Designing a minibinder against a histidine triad nucleotide-binding protein

The target is a histidine triad nucleotide-binding protein from Spirochaetaceae. The site consists mainly of a helix near the N-terminus and several loops, which offer both nonpolar side chains and backbone groups able to form hydrogen bonds.

Target sequence: MSIFEKILRKEIPANIIYEDDYAIAFPDIAPQAPIHILVVPKHPAKNFSDTAQWSPEARAGYMQSINQVIAQLNLTDGYRLVFNTGEDGGQTVDYLHLHILAGKAMSWPPFPL

The starting design is a 73-residue minibinder: SLSDEEKKEKILKYALPLLRAFAKENGYDVEQIEIYAEGDIDDYYEKVKHNGTVEEEGKEYFDYFVKKNAGPQ

A model of the two together, with the target as the first chain:
């Protein structure tokens, strides 16, 4: 059971800034930008590819949750959304989560050289 | 011999000073890092062979935790 599943089950505390029927959102414990929020779905998935197995309602619900978090954060200067998948994609927790990164200029390419 | 719970407690005992230093060095929330480490020990413990001392596993858990929760993403 991943750390994010334990947070979903309320077994460990997090500063939950948003919650609905489809997702929770809370700050990353090792923030990489002035705003670094994780959006974790309530419907199970290990990575983004697993969402292909979700119902259309579950996929639409999670997408709506993400948009609500962005709106709540008032990210008028722009932001970056990241899903990491697999080893080369930098996924280290085996439960689907979106990174919302904002509050600074985002470089390109999106990785250190 | 130690129980699984006693081993987890000792592994955490050796990992937590390293995690506190890491959090302080990076400006992360020390208390939240400790909470995560206490919550994630079971996942580590299930995946490891436990061939080392509890002190060696403390360092291994520190490395596992950082890579998983606080490494480059």
């Amino acid at each position: 059971m991943s750390i994010f599943e334990k947070i979903l089950r309320k077994e460990i505390p997090a500063n939950i800034i948003y919650e609905d029927d489809y997702a929770i959102a809370f700050p990353d414990i090792a923030p990489q930008a002035p705003i670094h929020i994780l959006v974790v779905p309530k419907h199970p998935a290990k990575n983004f590819s697993d969402t292909a197995q979700w119902s259309p309602e579950a996929r639409a619900g999670y997408m709506q949750s993400i948009n609500q978090v962005i709106a709540q954060l008032n990210l008028t200067d722009g932001y970056r959304l990241v899903f990491n998948t697999g080893e080369d994609g930098g996924q280290t927790v085996d439960y689907l989560h979106l990174h919302i990164l904002a509050g600074k200029a985002m470089s390109w390419p999106p990785f250190p050289l | 011999s130690l129980s699984d719970e006693e081993k987890k407690e000792k592994i955490l005992k050796y990992a937590l000073p390293l995690l506190r230093a890491f959090a302080k060095e990076n400006g992360y929330d020390v208390e939240q890092i400790e909470i995560y480490a206490e919550g994630d020990i079971d996942d580590y413990y299930e995946k490891v062979k436990h061939n080392g001392t509890v002190e060696e596993e403390g360092k291994e858990y520190f490395d596992y935790f950082v890579k998983k929760n606080a490494g480059p993403q």

All structures and effects on binding described here are computed predictions, and none comes from a laboratory measurement.

At the start, the binder's second helix lies across target Ile3, Lys6, Ile7, Pro13 and Ile29, while the loop before it rests on target Ala30 and Pro31. The third helix meets target Ile29, Thr92 and Val93, and the tail reaches target Asn84 and His99. Each candidate makes one swap in the parent sequence, meaning the best design so far, and is compared with it.

1. Ile33Trp changes a residue in the binder's second helix that rests against target Ile29. Were the binder to take on this swap, the predicted result would be an improvement in binding. Tryptophan keeps the contact and adds a hydrogen bond to the backbone of Ile29. Elsewhere, binder Asn69 settles against the same target residue, binder Asp40 leaves target Ile3, and binder Gln73 lets go of target Asn84 and His99. The gain plausibly comes from the indole ring, which offers a broad nonpolar face together with a hydrogen bond donor. Trp33 joins the parent sequence.

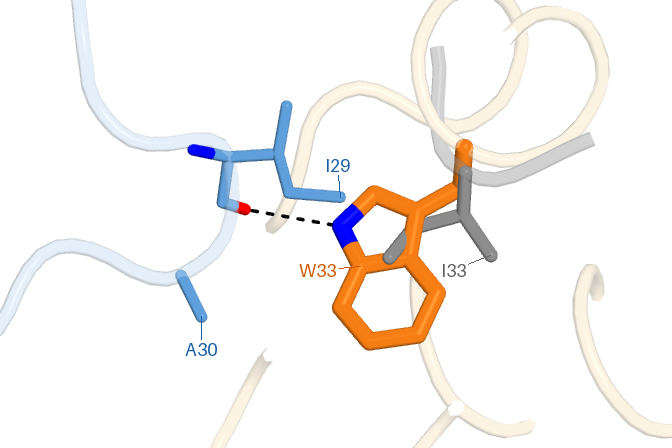
Ile33Trp beside target Ile29 and Ala30, with the old side chain in gray, the new one in orange and target residues in blue. The close-ups each come from a single predicted structure, whose polar contacts are dashed; the text follows the consensus of the predictions, so the two can differ.

2. Asn69Lys replaces the third-helix asparagine that now lies against target Ile29. With this swap, the binder is predicted to hold the target far less firmly. No reliable bound arrangement emerges, so the lysine's contacts cannot be described. A likely cause is the cost of pushing a charge against a nonpolar surface, where it loses water and finds no partner. Asn69 stays.

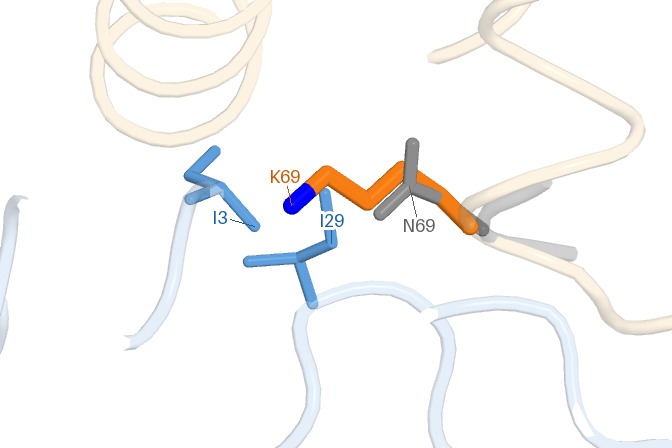
Asn69Lys, with the candidate overlaid on the earlier design's pose, near target Ile3 and Ile29.

3. Asp43Phe puts an aromatic ring in the binder's second helix, where aspartate only grazes target Met1. The prediction here is that the swap makes the binder bind worse. Phenylalanine does lie against target Met1 and Ser2, so the contacts alone do not explain the loss. Perhaps touching the very end of the target chain is poor compensation for leaving a greasy ring partly exposed. The swap is dropped.

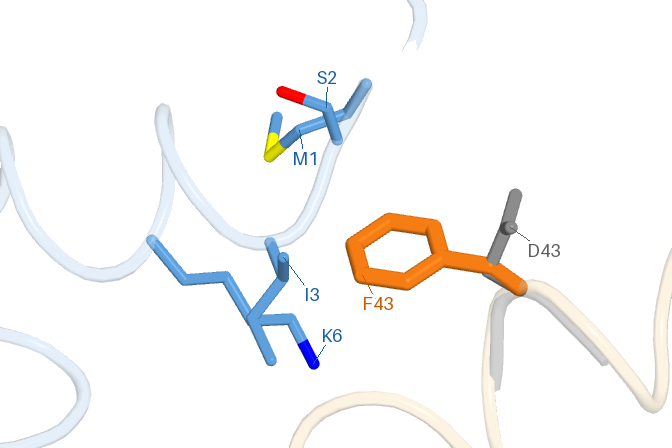
Asp43Phe with target Met1, Ser2, Ile3 and Lys6.

4. Lys67Pro alters a third-helix residue of the binder that just brushes target Thr92. The swap is predicted to weaken binding. Proline makes the same faint contact, which suggests a cause within the binder. It lacks the backbone NH needed for helical hydrogen bonding and may distort the helix that presents its neighbors to the target. The parent sequence keeps Lys67.

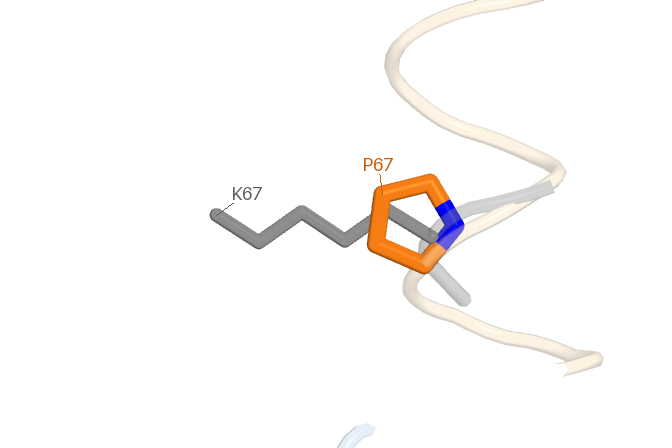
Lys67Pro, with no target residue close enough to be drawn.

5. Ala70Gln lengthens a side chain in the binder's third helix that lightly touches target Ala30 and Gln32. If the binder took on this swap, the expected result would be weaker binding. The new residue forms a hydrogen bond from its backbone to target Gln32, a gain that does not account for the outcome. Alanine may simply fit better here, being compact and well suited to a helix. Ala70 is retained.

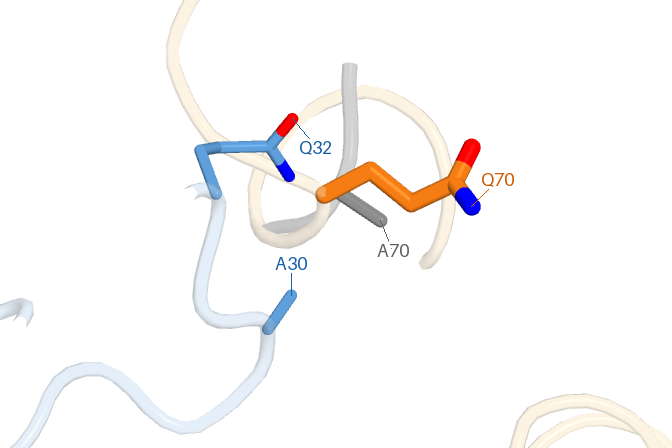
Ala70Gln next to target Ala30 and Gln32.

6. Lys67Arg exchanges one positive side chain for another where the binder skims target Thr92. With arginine, the modelled binder holds the target about as firmly as before. The new side chain finds no lasting contact with the target, so the lysine's faint touch was probably worth little. The parent sequence is unchanged.

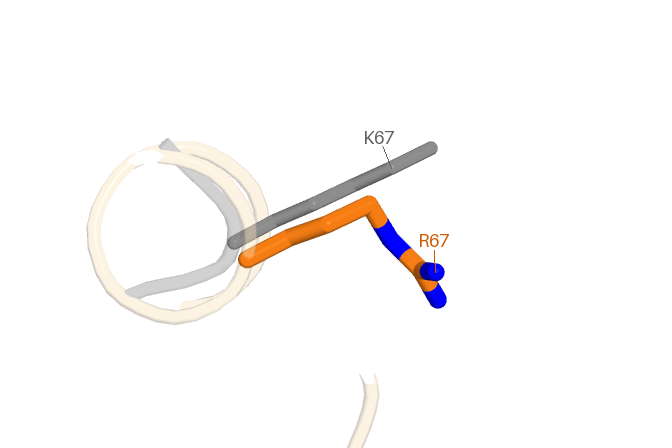
Lys67Arg, with no target residue within drawing distance.

7. Gly39Ala adds a methyl group in the binder's second helix, where the glycine backbone hydrogen bonds to target Lys6. The computed verdict is that this makes the binder bind better. Alanine preserves the hydrogen bond and also nestles against target Ile12, although binder Asp42 loses its salt bridge to target Lys6 and binder Lys68 slips off target Val93. The methyl probably fills a small nonpolar space, and alanine may also steady the helix better than flexible glycine. Ala39 is carried forward alongside Trp33.

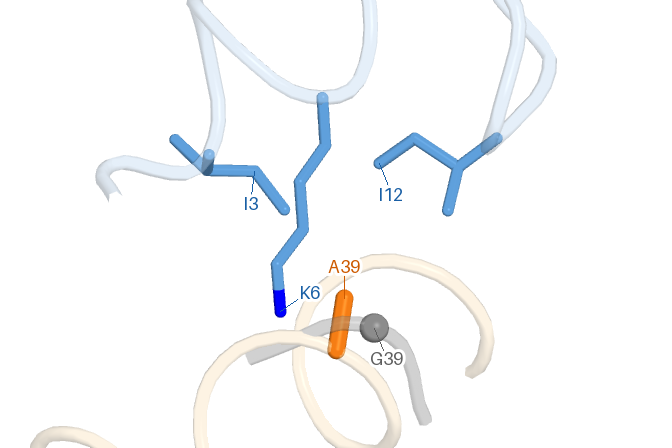
Gly39Ala among target Ile3, Lys6 and Ile12.

8. Ser1Gly removes the side chain of the binder's first residue, which sits in a loop and has no stable contact with the target. Binding is predicted to remain essentially unchanged. Glycine makes no stable contact either, so the interface presumably has nothing to gain or lose. Ser1 stays.

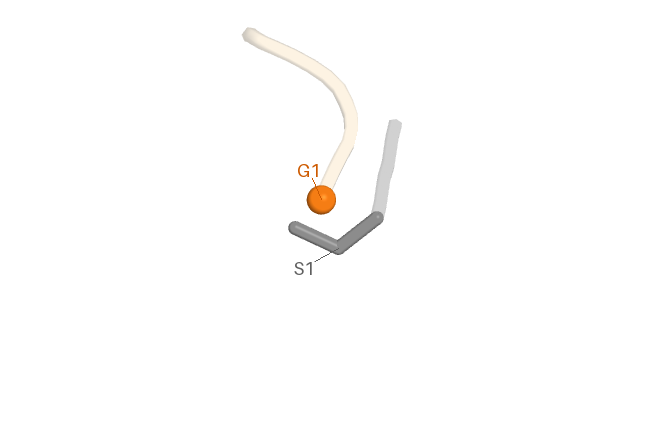
Ser1Gly, with no target residue near enough to show.

9. Gln32Ala shortens the binder's own Gln32, a second-helix residue that hydrogen bonds to the backbone of target Pro13 and leans on target Ile29. Were the binder to adopt it, the predicted result would be a decline in binding. Alanine loses the hydrogen bond and scarcely reaches Ile29. The side chain is probably too short to cover this stretch of the target, though this candidate alone cannot separate lost packing from the lost bond. The glutamine is kept.

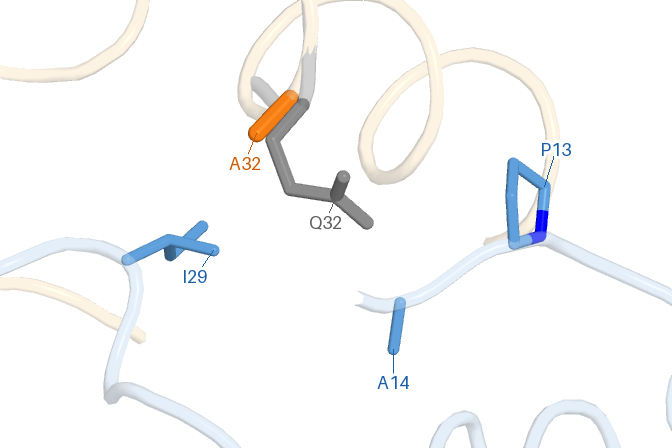
Gln32Ala with target Pro13, Ala14 and Ile29.

10. Lys68Ile changes a third-helix residue of the binder that lies against target Thr92 and hydrogen bonds to it through its own backbone. With isoleucine, the binder is expected to hold the target much less firmly. Both interactions survive, and binder Gln73 even regains its backbone hydrogen bond to target Asn84, so the contacts leave this large drop unexplained. One possibility is that the position needs a flexible side chain with a polar tip, whereas isoleucine is nonpolar and branches close to the backbone. Lys68 remains.

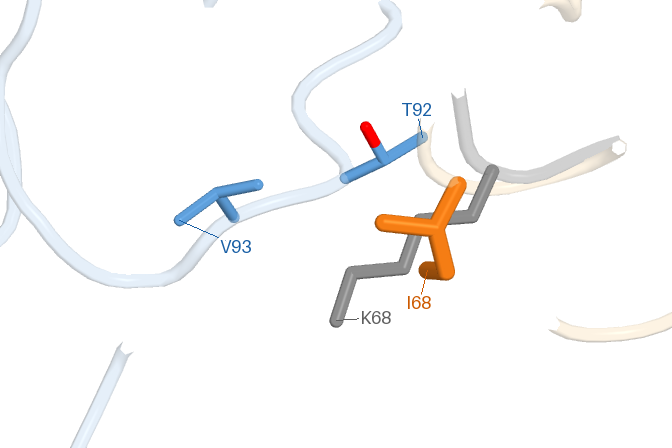
Lys68Ile beside target Thr92 and Val93.

11. Asn69Tyr places an aromatic ring in the binder's third helix, where asparagine contacts target Ile29. The prediction for this candidate is that it binds the target better. Tyrosine spans target Ile3, Ile29 and Val93, and binder Lys68 recovers its contact with Val93. A large, uncharged ring seems well matched to this nonpolar cluster, a reading that also fits the poor showing of lysine here. Tyr69 enters the parent sequence with Trp33 and Ala39.

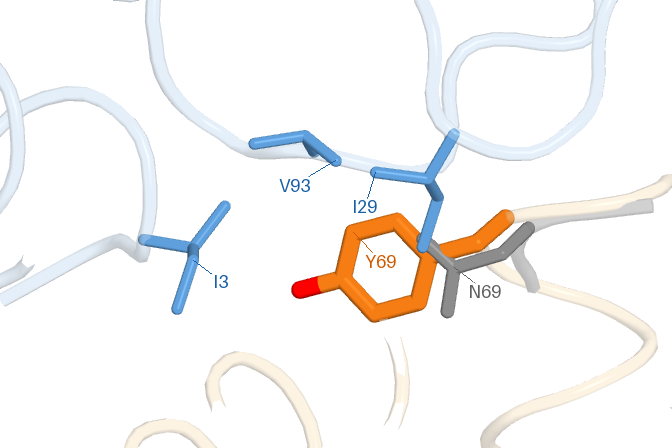
Asn69Tyr with target Ile3, Ile29 and Val93.

12. Gln32Met returns to the binder glutamine that bonds to the backbone of target Pro13 and rests on target Ile29. This swap is predicted to leave binding about the same. Methionine gives up the hydrogen bond and makes only glancing contact with target Pro13, Ala14 and Ile29. Since alanine fares worse and methionine does not, side-chain length may matter more here than the bond itself. The parent sequence retains glutamine.

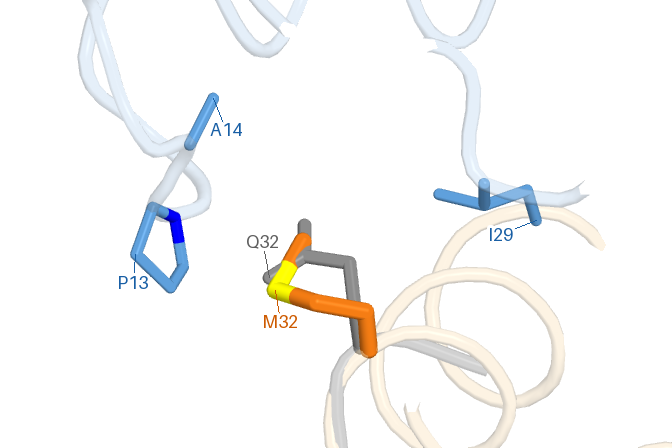
Gln32Met near target Pro13, Ala14 and Ile29.

13. Tyr28Trp enlarges the aromatic residue in the binder loop that covers target Ala30 and Pro31. Were the binder to carry it, the expected result would be no real change in binding. Tryptophan lies on the same residues, which suggests that tyrosine already supplies as much ring surface as this patch can use. Tyr28 stays.

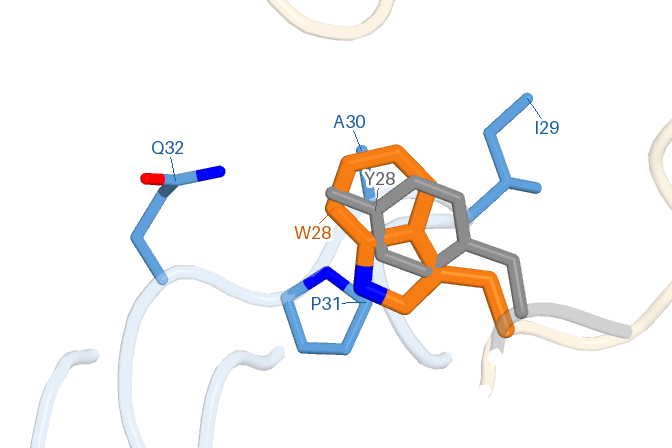
Tyr28Trp alongside target Ile29, Ala30, Pro31 and Gln32.

14. Lys67Thr puts a short, neutral side chain where the binder's lysine grazes target Thr92. With threonine, the binder is predicted to hold the target about as firmly. The contact remains marginal. Neither length nor charge appears important at this position, which supports the idea that proline's drawback lies in the backbone. The swap is not carried forward.

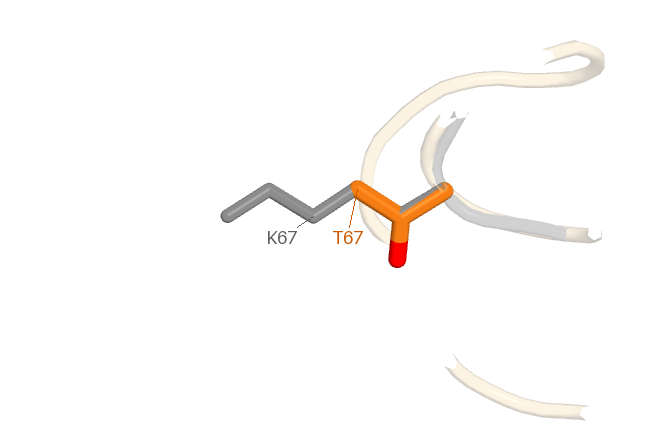
Lys67Thr, with no target residue close enough to appear.

15. Asp42Glu lengthens an acidic residue in the binder's second helix that no longer has a steady partner on the target. By the computed comparison, this makes little difference to binding. Glutamate also finds no lasting contact, and its extra reach does not restore the salt bridge to target Lys6. Both acids probably spend most of their time facing water. Asp42 is kept.

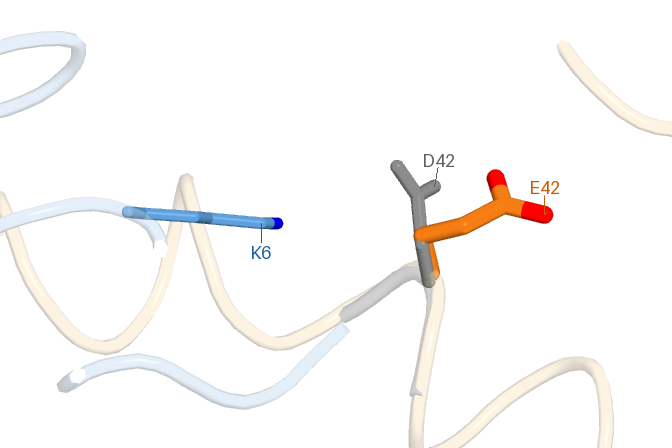
Asp42Glu with target Lys6.

16. Lys68Gln removes the charge from a binder residue that lies against target Thr92 and Val93 and bonds to Thr92 through its backbone. The swap is predicted to leave binding roughly where it was. Glutamine keeps these contacts and adds a hydrogen bond to the backbone of Thr92, while binder Asp43 gains a salt bridge to target Lys6. Such polar additions may do little more than replace bonds to water. Set beside isoleucine, the result suggests that a flexible, polar-tipped side chain suits this position with or without a charge. The parent sequence keeps lysine.

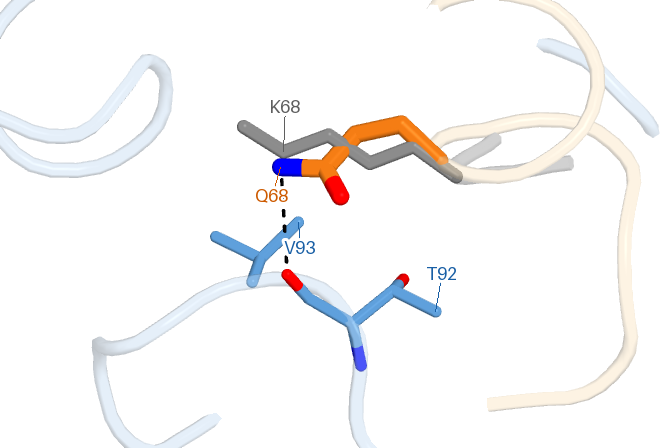
Lys68Gln next to target Thr92 and Val93.

17. Ala70Lys introduces a long, charged side chain where the binder's alanine just reaches target Ala30 and Gln32. If the binder took it on, the modelled result would be poorer binding. Lysine rests against target Ala30, and the binder's tail engages too: its Pro72 contacts target Gly90, while its Gln73 hydrogen bonds to target Asp28 and, backbone to backbone, to Gly90. These gains do not explain the loss. As with glutamine, accommodating a longer side chain may cost more than the new contacts return. Ala70 stays.

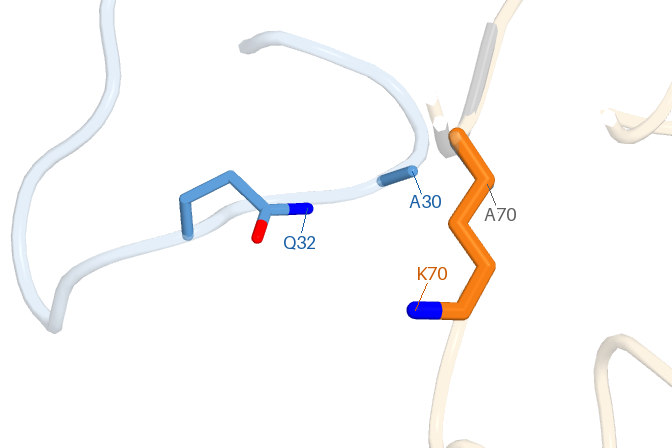
Ala70Lys with target Ala30 and Gln32.

18. Ala39Trp puts a bulky ring where the binder's alanine touches target Ile12 and bonds through its backbone to target Lys6. With tryptophan, the binder is predicted to hold the target less firmly. The new residue presses against Lys6 and Ile12, but the backbone hydrogen bond disappears. A space that suits a methyl group is probably too tight for an indole, which may prop the helix away from the target. Ala39 remains.

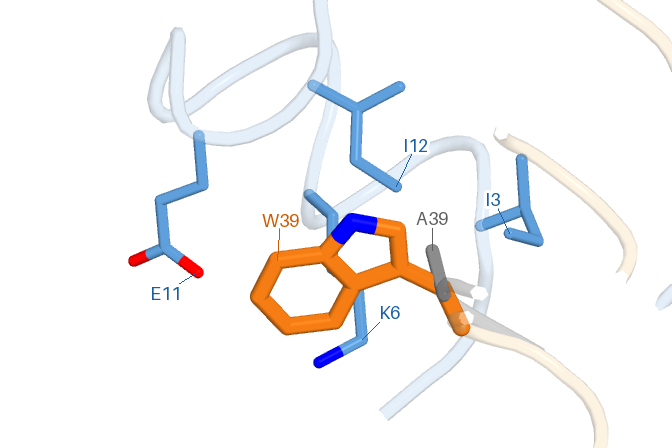
Ala39Trp among target Ile3, Lys6, Glu11 and Ile12.

The best design overall is candidate 11, which combines Ile33Trp, Gly39Ala and Asn69Tyr. It is predicted to bind far better than the starting design, and its interface is modelled with confidence.

Final sequence: SLSDEEKKEKILKYALPLLRAFAKENGYDVEQWEIYAEADIDDYYEKVKHNGTVEEEGKEYFDYFVKKYAGPQ

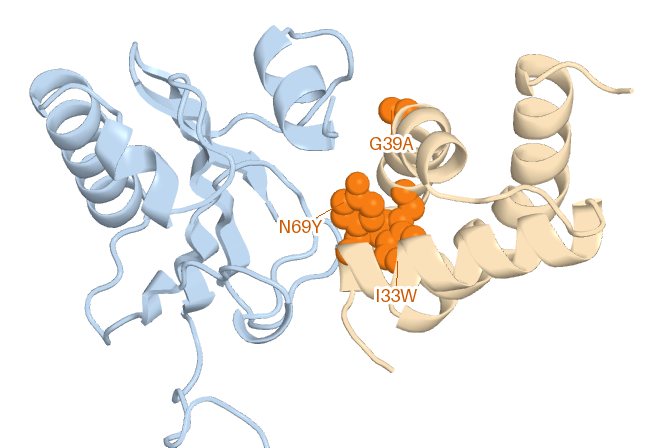
The whole final complex, with the target in pale blue, the binder in pale orange and the side chains that differ from the start as orange spheres.

The predictions favor a binder that covers the nonpolar surface around target Ile29 with aromatic side chains. Binder Trp33 lies on that isoleucine and hydrogen bonds to its backbone, while binder Tyr69 links it to target Ile3 and Val93. Binder Tyr36 and Phe65 also meet Ile29, with Tyr36 extending to target Ile3 and Ile7, and binder Ile35 covers target Ile12 and Pro13. No candidate varies these last three positions, so their importance is inferred from contacts alone.

Around this center, the predictions favor matching each side chain to the available space. Alanine does best at binder position 39, where it touches target Ile12 and preserves the bond to target Lys6, and it also beats the longer residues tried at position 70. Binder position 32 appears to need the reach of glutamine or methionine, position 68 suits flexible lysine or glutamine against target Thr92 and Val93, and position 28 accepts tyrosine or tryptophan over target Ala30 and Pro31. Binder positions 1, 42 and 67 offer no predicted gain from the swaps tried.

The binder swaps most strongly disfavored are lysine at position 69 and isoleucine at 68. The predictions also argue against alanine at 32, tryptophan at 39, phenylalanine at 43, proline at 67, and glutamine or lysine at 70. Extra contacts at the rim or along the tail are a poor guide to predicted binding here, whereas every swap carried forward puts a well-fitting, uncharged side chain against one of the target's isoleucines.